Side-chain swaps in a nanobody against a bacterial GIY-YIG domain-containing protein

The target is a bacterial GIY-YIG domain-containing protein, with this sequence: MYFTYILYSLINNQYYIGCTNNLNDRIKRHNSGKVRSTKSYKPWKLVYKEAYNTLSEARKRESQIKSWHKRATIEKLINGLIV

The starting nanobody, numbered sequentially rather than by an antibody scheme, is: DVQLVESGGGLVQAGGSLRLSCAASGFTFSKSLMYWGRQAPGKGREWVSGIAHFGGITAYASSVKGRFTISRDNAKNTLYLQMNNLKPEDTALYYCVKNEASEDDDYSNPNNKKYWGQGTQVTVSS

A model of the two together, with the target as the first chain:
Amino acid sequence: MYFTYILYSLINNQYYIGCTNNLNDRIKRHNSGKVRSTKSYKPWKLVYKEAYNTLSEARKRESQIKSWHKRATIEKLINGLIV
Amino acid sequence: DVQLVESGGGLVQAGGSLRLSCAASGFTFSKSLMYWGRQAPGKGREWVSGIAHFGGITAYASSVKGRFTISRDNAKNTLYLQMNNLKPEDTALYYCVKNEASEDDDYSNPNNKKYWGQGTQVTVSS
């Protein structure tokens, strides 16, 4: 089981998009400062996830979501207003 | 203009409680990430607790988790911090913070522009 996920920084109002086969472990790593791209803006909270059977599907979705760029579009996904 | 006005600080004995308030104006409070920070004498600023504009999502520094509760009242444009079981180590100037963000900004852009209140002093005696 693979997840495409979105984290939210409660200090910098920033989103992070990634994928993983172990969501709980990955979130703990982000919040313990073991991920260079996110360590400066912890704490992070999970605000969105999607499950996939393969890593390839999860990575394709991750790339699609990142390509939207704008905060407003990411927030529409989180709130269930788009797919 | 953004204004953040903290109140509710004071002198309290260890084990006591205080509730801080932050009255906000000059922006859309209900759409803003808000947090409490503190600065003890001779120390750097410490993030204490934050609350998202959505989903009831909160987080706490490990030093205050289980003792402090952040909340917001969007109808009153007010941020709160309930502080229970206070310790001398909690002595600090407490201030609320608002982050700037635009809907058109890139989602991954770190928001470095912040608006700070002047703070309210909390002093915990042993």
């Amino acid at each position: 089981m693979y997840f495409t996920y979105i984290l939210y920084s409660l200090i910098n109002n920033q989103y992070y998009i990634g994928c993983t086969n172990n969501l709980n472990d990955r979130i703990k790593r982000h919040n313990s400062g073991k991920v260079r791209s996110t360590k400066s803006y912890k704490p992070w909270k999970l605000v969105y996830k999607e499950a996939y059977n393969t890593l390839s599907e999860a990575r394709k979705r991750e790339s699609q979501i990142k390509s939207w760029h704008k905060r407003a579009t990411i927030e529409k996904l989180i709130n269930g207003l788009i797919v | 203009d953004v204004q953040l006005v903290e109140s509710g600080g004071g002198l309290v004995q260890a084990g006591g409680s205080l509730r801080l308030s932050c009255a906000a104006s000059g922006f859309t409070f209900s759409k803003s990430l808000m947090y409490w920070g503190r600065q003890a004498p001779g120390k750097g600023r410490e993030w204490v607790s934050g609350i998202a504009h959505f989903g009831g999502i909160t987080a706490y520094a490990s030093s205050v988790k289980g003792r402090f509760t952040i909340s917001r009242d969007n109808a009153k444009n007010t941020l709160y911090l309930q502080m229970n079981n206070l310790k001398p180590e909690d002595t600090a100037l407490y201030y609320c913070v608002k982050n700037e963000a635009s809907e058109d900004d890139d989602y991954s852009n770190p928001n470095n522009k912040k608006y700070w209140g002047q703070g309210t002093q909390v002093t915990v005696s042993s």

Every structure and every change in binding here is a computer prediction, and nothing is measured at the bench.

Step 1. We take the starting nanobody as the template and make Y35->F in CDR1 and D106->I in CDR3. The pair scores far below the template. F35 still rests on target I11. Position 106 gives up a hydrogen bond to target H69, and the isoleucine instead lies against target H69, R71 and I74 and pairs its backbone with target Y15. Nearby, binder D105 lets go of target R71, and binder E103 shifts its backbone bond from target A72 to R71. This disturbance of CDR3 may be the cost, though the swaps cannot be separated.

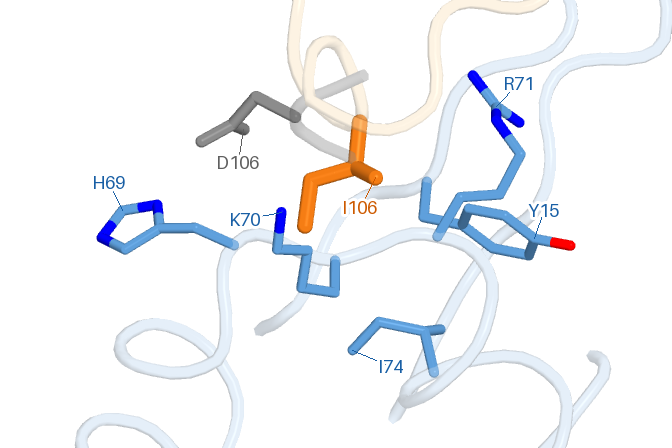
D106->I beside target Y15, H69, R71 and I74, with the old side chain in gray, the new one in orange and target residues in blue. In every panel, a dashed line is a polar contact in that particular model; the text follows the consensus of the predictions, so the two can differ.

Step 2. H53->V, in CDR2, leaves predicted affinity essentially unchanged. The histidine only grazes target Y8, N13, Y15 and E75, and the valine makes no lasting contact. Binder Y35 and W47 lose contacts with target I11 and L10, respectively, at no apparent cost. We keep the template.

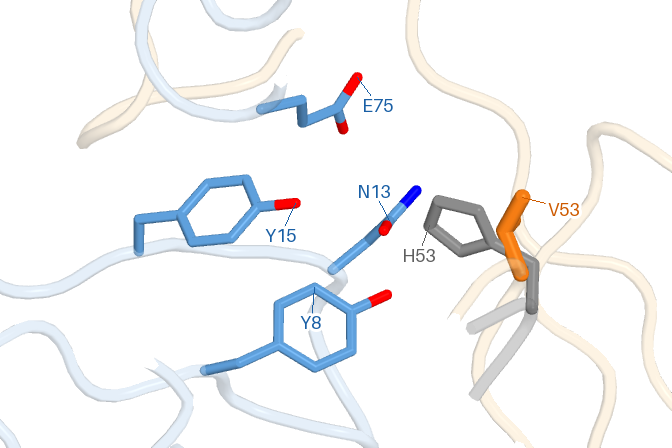
H53->V with target Y8, N13, Y15 and E75.

Step 3. Next come A52->K in CDR2 and N112->D in CDR3, which together are predicted to impair binding severely. In the template, A52 sits against the ring of target Y8, while N112 just brushes target N12. The variant cannot be placed reliably on the target. A long, charged lysine may not fit where a methyl group does, but the aspartate could also contribute.

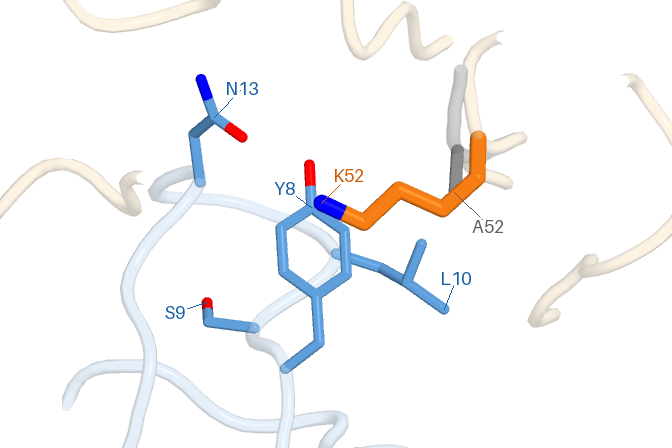
A52->K overlaid on the template's pose, with target Y8, S9, L10 and N13.

Step 4. With Y107->R and K114->G, both in CDR3, predicted affinity is far lower. Y107 is deeply engaged: its backbone pairs with target Y15 and H69, and it nestles among target Y15, I17, K66, H69, R71 and I74. K114 is only loosely near target I11 and N12. No trustworthy complex emerges, plausibly because arginine brings positive charge into an already basic pocket, although glycine may also loosen the loop.

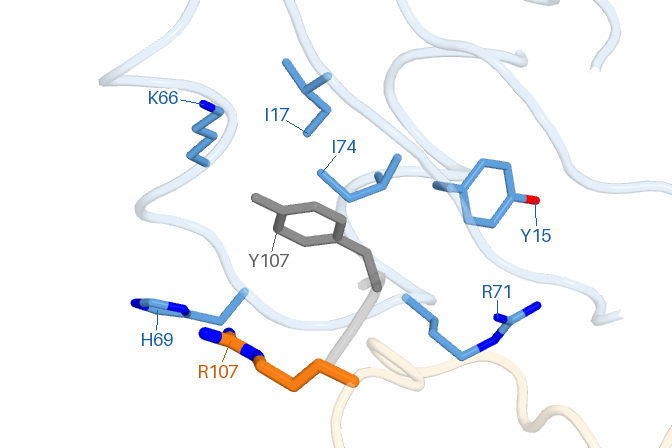
Y107->R overlaid on the template's pose, with target Y15, I17, K66, H69, R71 and I74.

Step 5. G55->P in CDR2, together with A101->V in CDR3, is computed to be favorable. Position 55 has no persistent target contact before or after, and V101 leans on target R71 as the alanine does. Binder W47 even loses its packing against target L10, so the contacts do not explain the gain. Proline may stiffen CDR2, or valine may cover more of the arginine's hydrocarbon stem. Both swaps enter the template.

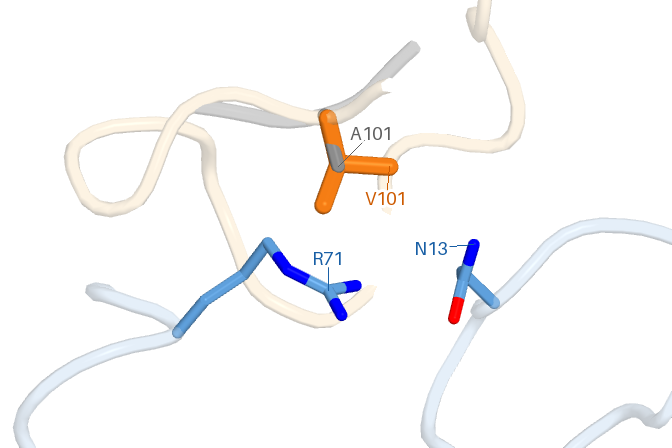
A101->V with target N13 and R71.

Step 6. The single CDR3 swap D106->R scores below the template. The aspartate now only skims target H69 and R71, whereas the arginine lies against H69 and hydrogen-bonds to it. Meanwhile binder Y107 loses touch with target R71. Reversing the charge so close to target K70 and R71 probably costs more than the new contact returns.

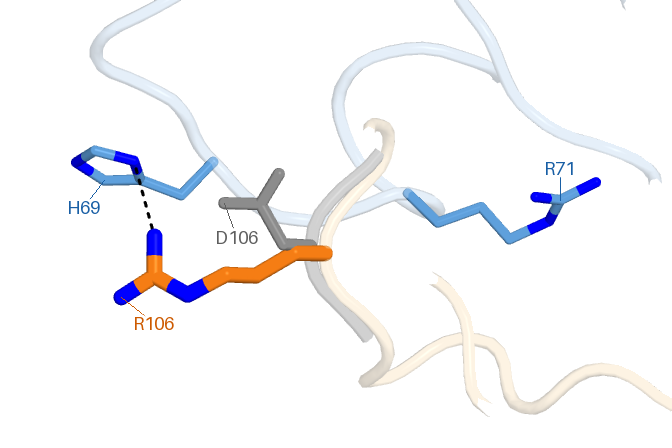
D106->R with target H69 and R71.

Step 7. For A52->N in CDR2 with D106->S in CDR3, the computed effect is strongly unfavorable. Locally little changes: N52 still meets target Y8, and S106 stays at the fringe of target H69 and R71. Elsewhere, CDR3 gains contacts with target N13 and Q14, while binder L33 and Y35 leave target I11 and binder W47 loses its hydrogen bond to target L10. Crowding at 52 or the missing negative charge at 106 could each be responsible.

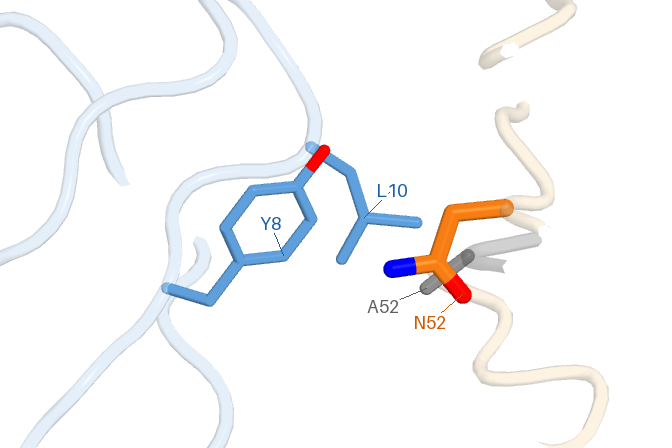
A52->N with target Y8 and L10.

Step 8. N99->D, in CDR3, is predicted to improve binding. The asparagine hydrogen-bonds to the backbone of target I11. The aspartate turns to target N13 instead, bonding through both its backbone and its side chain, and a carboxylate is a good acceptor for an amide like this. Binder A59 gains target L10, and binder P110 gains target Q14. The contacts with target L10 and I11 lost in step 7 go here too, so they seem dispensable. D99 joins the template.

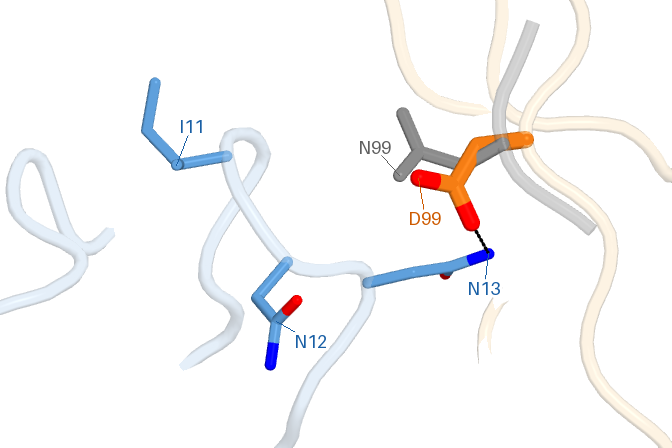
N99->D with target I11, N12 and N13.

Step 9. Combining I57->Y in CDR2 with D104->E in CDR3 gives a lower predicted affinity. Y57 keeps the isoleucine's contacts with target L10 and K45, adds target Y8, and hydrogen-bonds to the target backbone at Y8, L10 and P43. E104 forms a salt bridge with target K70, which D104 hardly reaches in this template. However, binder A52 leaves target Y8, and binder T58 and D99 lose backbone hydrogen bonds to target K45 and N13, respectively. The new contacts may come at the expense of better ones.

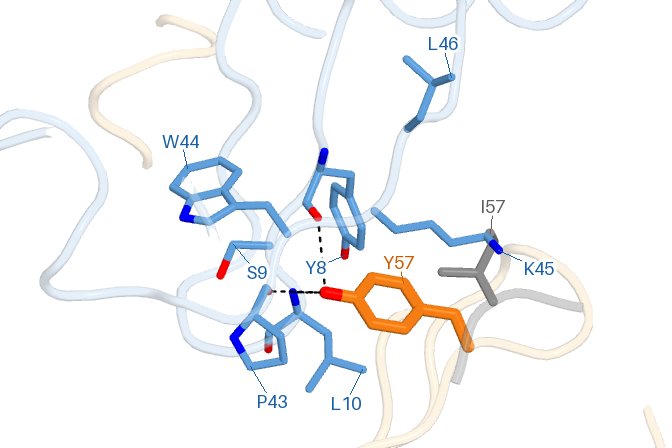
I57->Y with target Y8, L10, P43 and K45.

Step 10. The variant with I51->L in CDR2 and Y107->E in CDR3 scores well below the template, by a large margin. Either residue at 51 makes only glancing contact with target L10. E107 keeps the backbone pairing with target Y15, loses the one with target H69, and bonds to the backbone of target K70. It still touches target Y15, I17 and I74 and picks up R71, but no longer packs against K66 or H69. A complementary charge seems a poor substitute for the ring, though L51 is not tested alone.

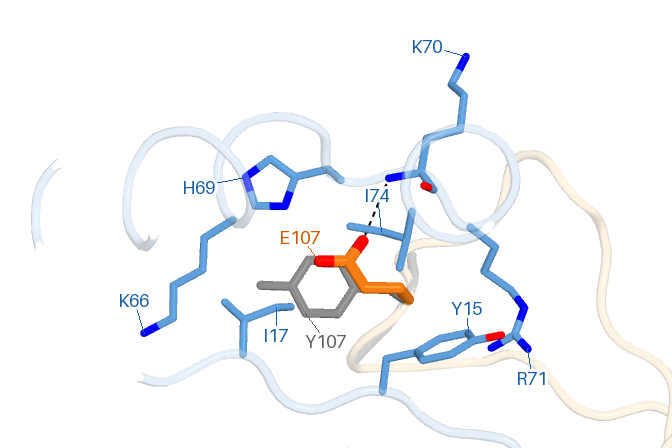
Y107->E with target Y15, I17, K66, H69, K70, R71 and I74.

Step 11. A59->R in CDR2 and D105->H in CDR3 are computed to be highly unfavorable. In the template, A59 tucks against target L10 and the backbone of D105 pairs with target R71. The variant has no dependable binding geometry. Arginine adds bulk and positive charge near target K42 and K45, and histidine removes an acid beside target R71, so either could be at fault.

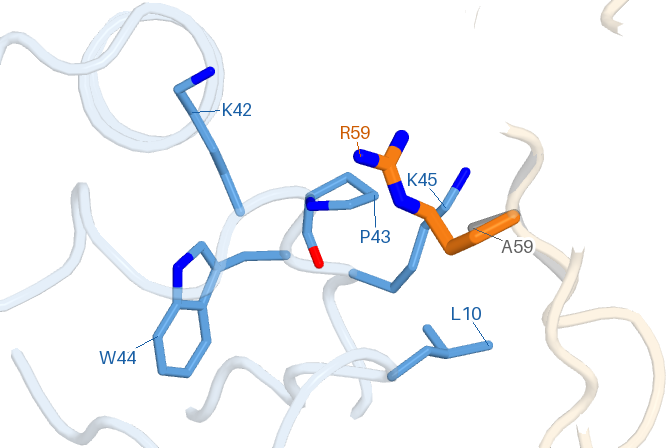
A59->R overlaid on the template's pose, with target L10, K42, P43 and K45.

Step 12. Predicted affinity is much lower with P55->S in CDR2 and D99->N in CDR3. Neither residue at 55 holds on to the target. Back as asparagine, position 99 loses both hydrogen bonds to target N13 and merely hovers near target I11, N12 and N13. Binder W47 regains target L10, to no avail. This agrees with step 8, and losing the proline's rigidity may add to the drop.

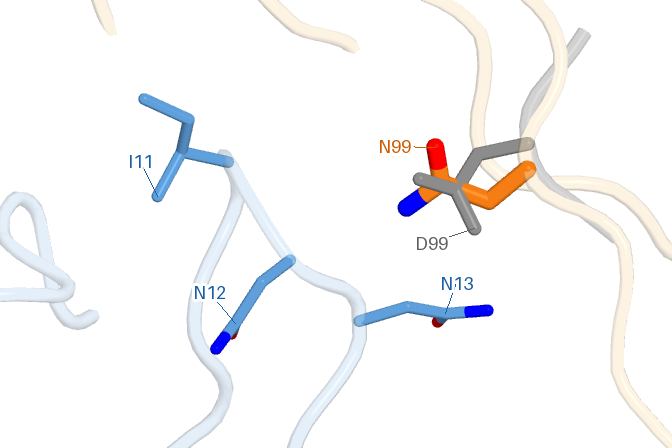
D99->N with target I11, N12 and N13.

Step 13. L33->N in CDR1 plus I57->D in CDR2 is predicted to impair binding greatly. In the template both side chains cover target L10, with L33 also reaching target N13 and I57 reaching target K45. The variant finds no convincing pose. Small polar groups presumably cannot replace that hydrophobic cover, even with a lysine nearby for the aspartate.

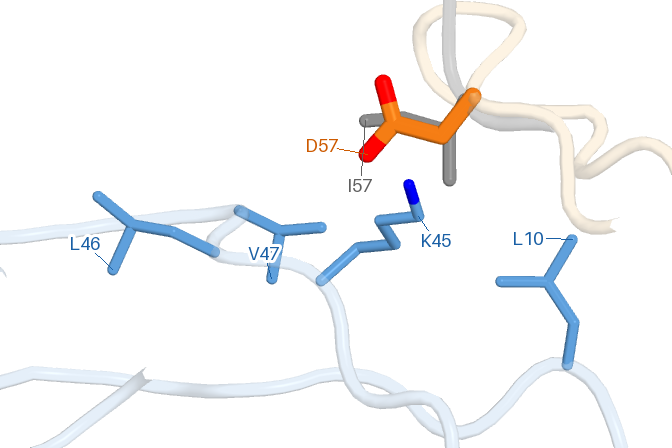
I57->D overlaid on the template's pose, with target L10, K45, L46 and V47.

Step 14. Now we make I57->L in CDR2 with D104->E in CDR3, and the result scores below the template. L57 keeps target K45 but slips off target L10, while E104 again makes the salt bridge to target K70. As in step 9, binder D99 loses its backbone bond to target N13. The shared glutamate may pull CDR3 out of place, or position 57 may prefer isoleucine's shape.

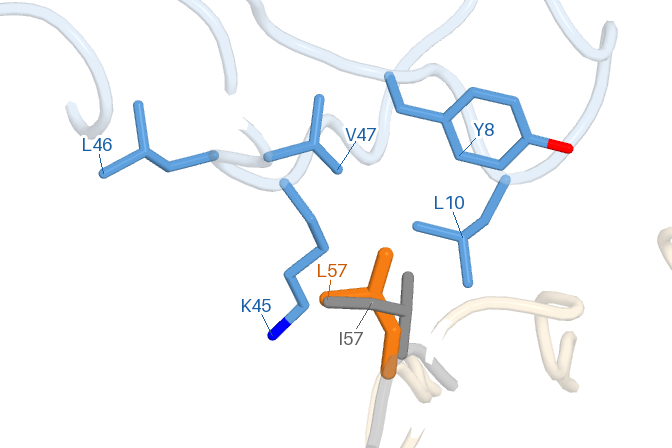
I57->L with target Y8, L10, K45 and V47.

Step 15. Two CDR3 swaps, D99->T and Y107->S, leave predicted affinity far lower. T99 touches target N13 without either of the aspartate's hydrogen bonds. S107 keeps both backbone pairings, with target Y15 and H69, but no longer packs against target I17, K66 or I74. Backbone bonds alone appear insufficient, though the drop may come from either position.

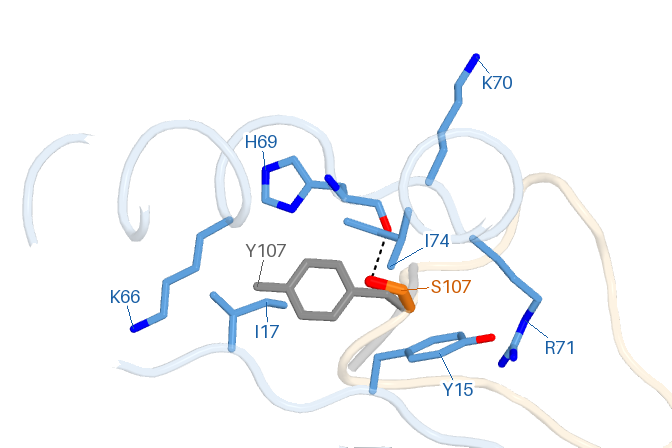
Y107->S with target Y15, I17, K66, H69 and I74.

Step 16. M34->W in CDR1 with G56->N in CDR2 scores above the template. Neither position contacts the target steadily, before or after, so the effect is probably indirect. Binder F54 moves from target Y8, Y15 and V47 onto the helix carrying target E75, I78 and N79, and binder P55 now occupies the patch it leaves. Binder L33 and Y35 regain target I11, and binder W47 again bonds to the backbone of target L10. Either swap might reshape CDR2, and both go into the template.

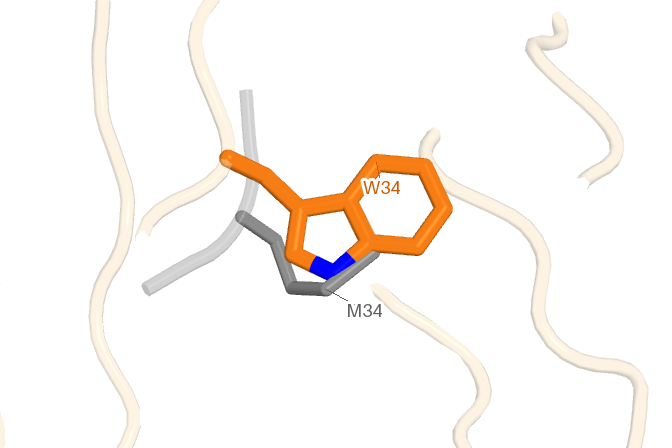
M34->W, with no target residue close enough to be drawn.

Step 17. F54->Y in CDR2 and K114->S in CDR3 are together predicted to impair binding sharply. In this template, F54 lies on target E75, I78 and N79, and K114 hydrogen-bonds to target N12 and the backbone of target I11. The variant cannot be positioned with any certainty. The added hydroxyl may not suit the helix surface, or serine may be too short to make the lysine's bonds.

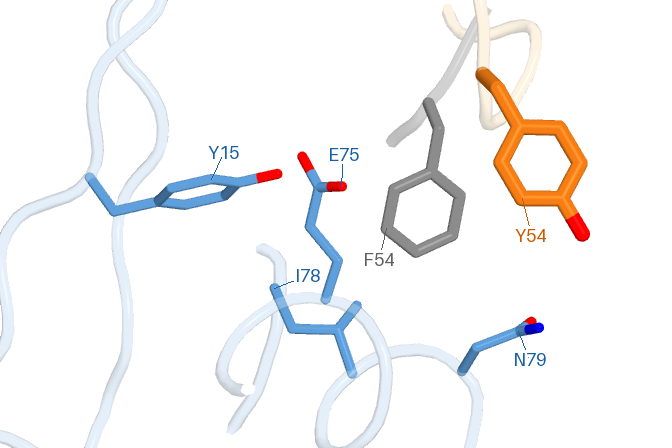
F54->Y overlaid on the template's pose, with target Y15, E75, I78 and N79.

The best design is therefore the template from step 16, carrying M34->W, G55->P, G56->N, N99->D and A101->V. It scores far above the starting nanobody, and its interface is predicted with confidence.

Its sequence is: DVQLVESGGGLVQAGGSLRLSCAASGFTFSKSLWYWGRQAPGKGREWVSGIAHFPNITAYASSVKGRFTISRDNAKNTLYLQMNNLKPEDTALYYCVKDEVSEDDDYSNPNNKKYWGQGTQVTVSS

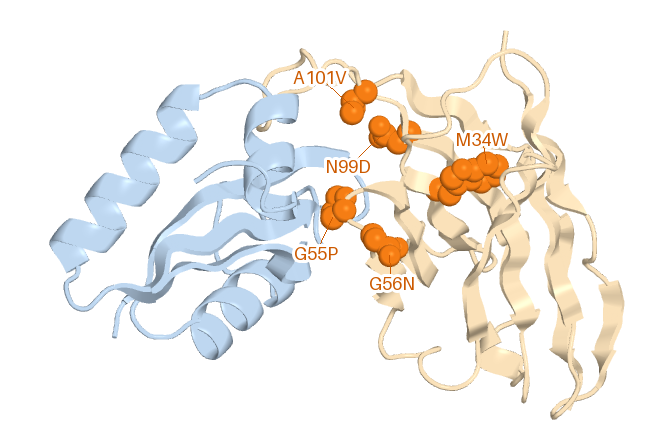
The whole final complex, with the target in pale blue, the binder in pale orange and side chains that differ from the start as orange spheres.

So what does this target want? In CDR3, the predictions favor an aromatic ring at binder 107, filling the pocket of target Y15, I17, K66, H69 and I74 while its backbone pairs with the target's. They favor aspartate at binder 99 to hydrogen-bond with target N13, the one gain traced to a single swap. They also favor keeping the aspartates at binder 104 to 106, beside the basic stretch around target K70 and R71, with V101 against that arginine and K114 reaching target I11 and N12.

On the other side of the interface, the modelled preference is for nonpolar surface. Binder L33, Y35 and framework W47 gather around target L10 and I11, a small A52 and I57 meet target Y8, and F54 and P55 cover the target helix and neighboring strands. Binder W34 and N56 seem to help indirectly, while position 53 tolerates valine.

The predictions disfavor arginine at binder 106. They also point away from larger side chains at 52 and 59, polar replacements at 33 and 57, and losing the ring at 107, although those lessons rest on paired swaps. An extra hydrogen bond or salt bridge does not by itself raise predicted affinity, especially when established contacts give way to make it.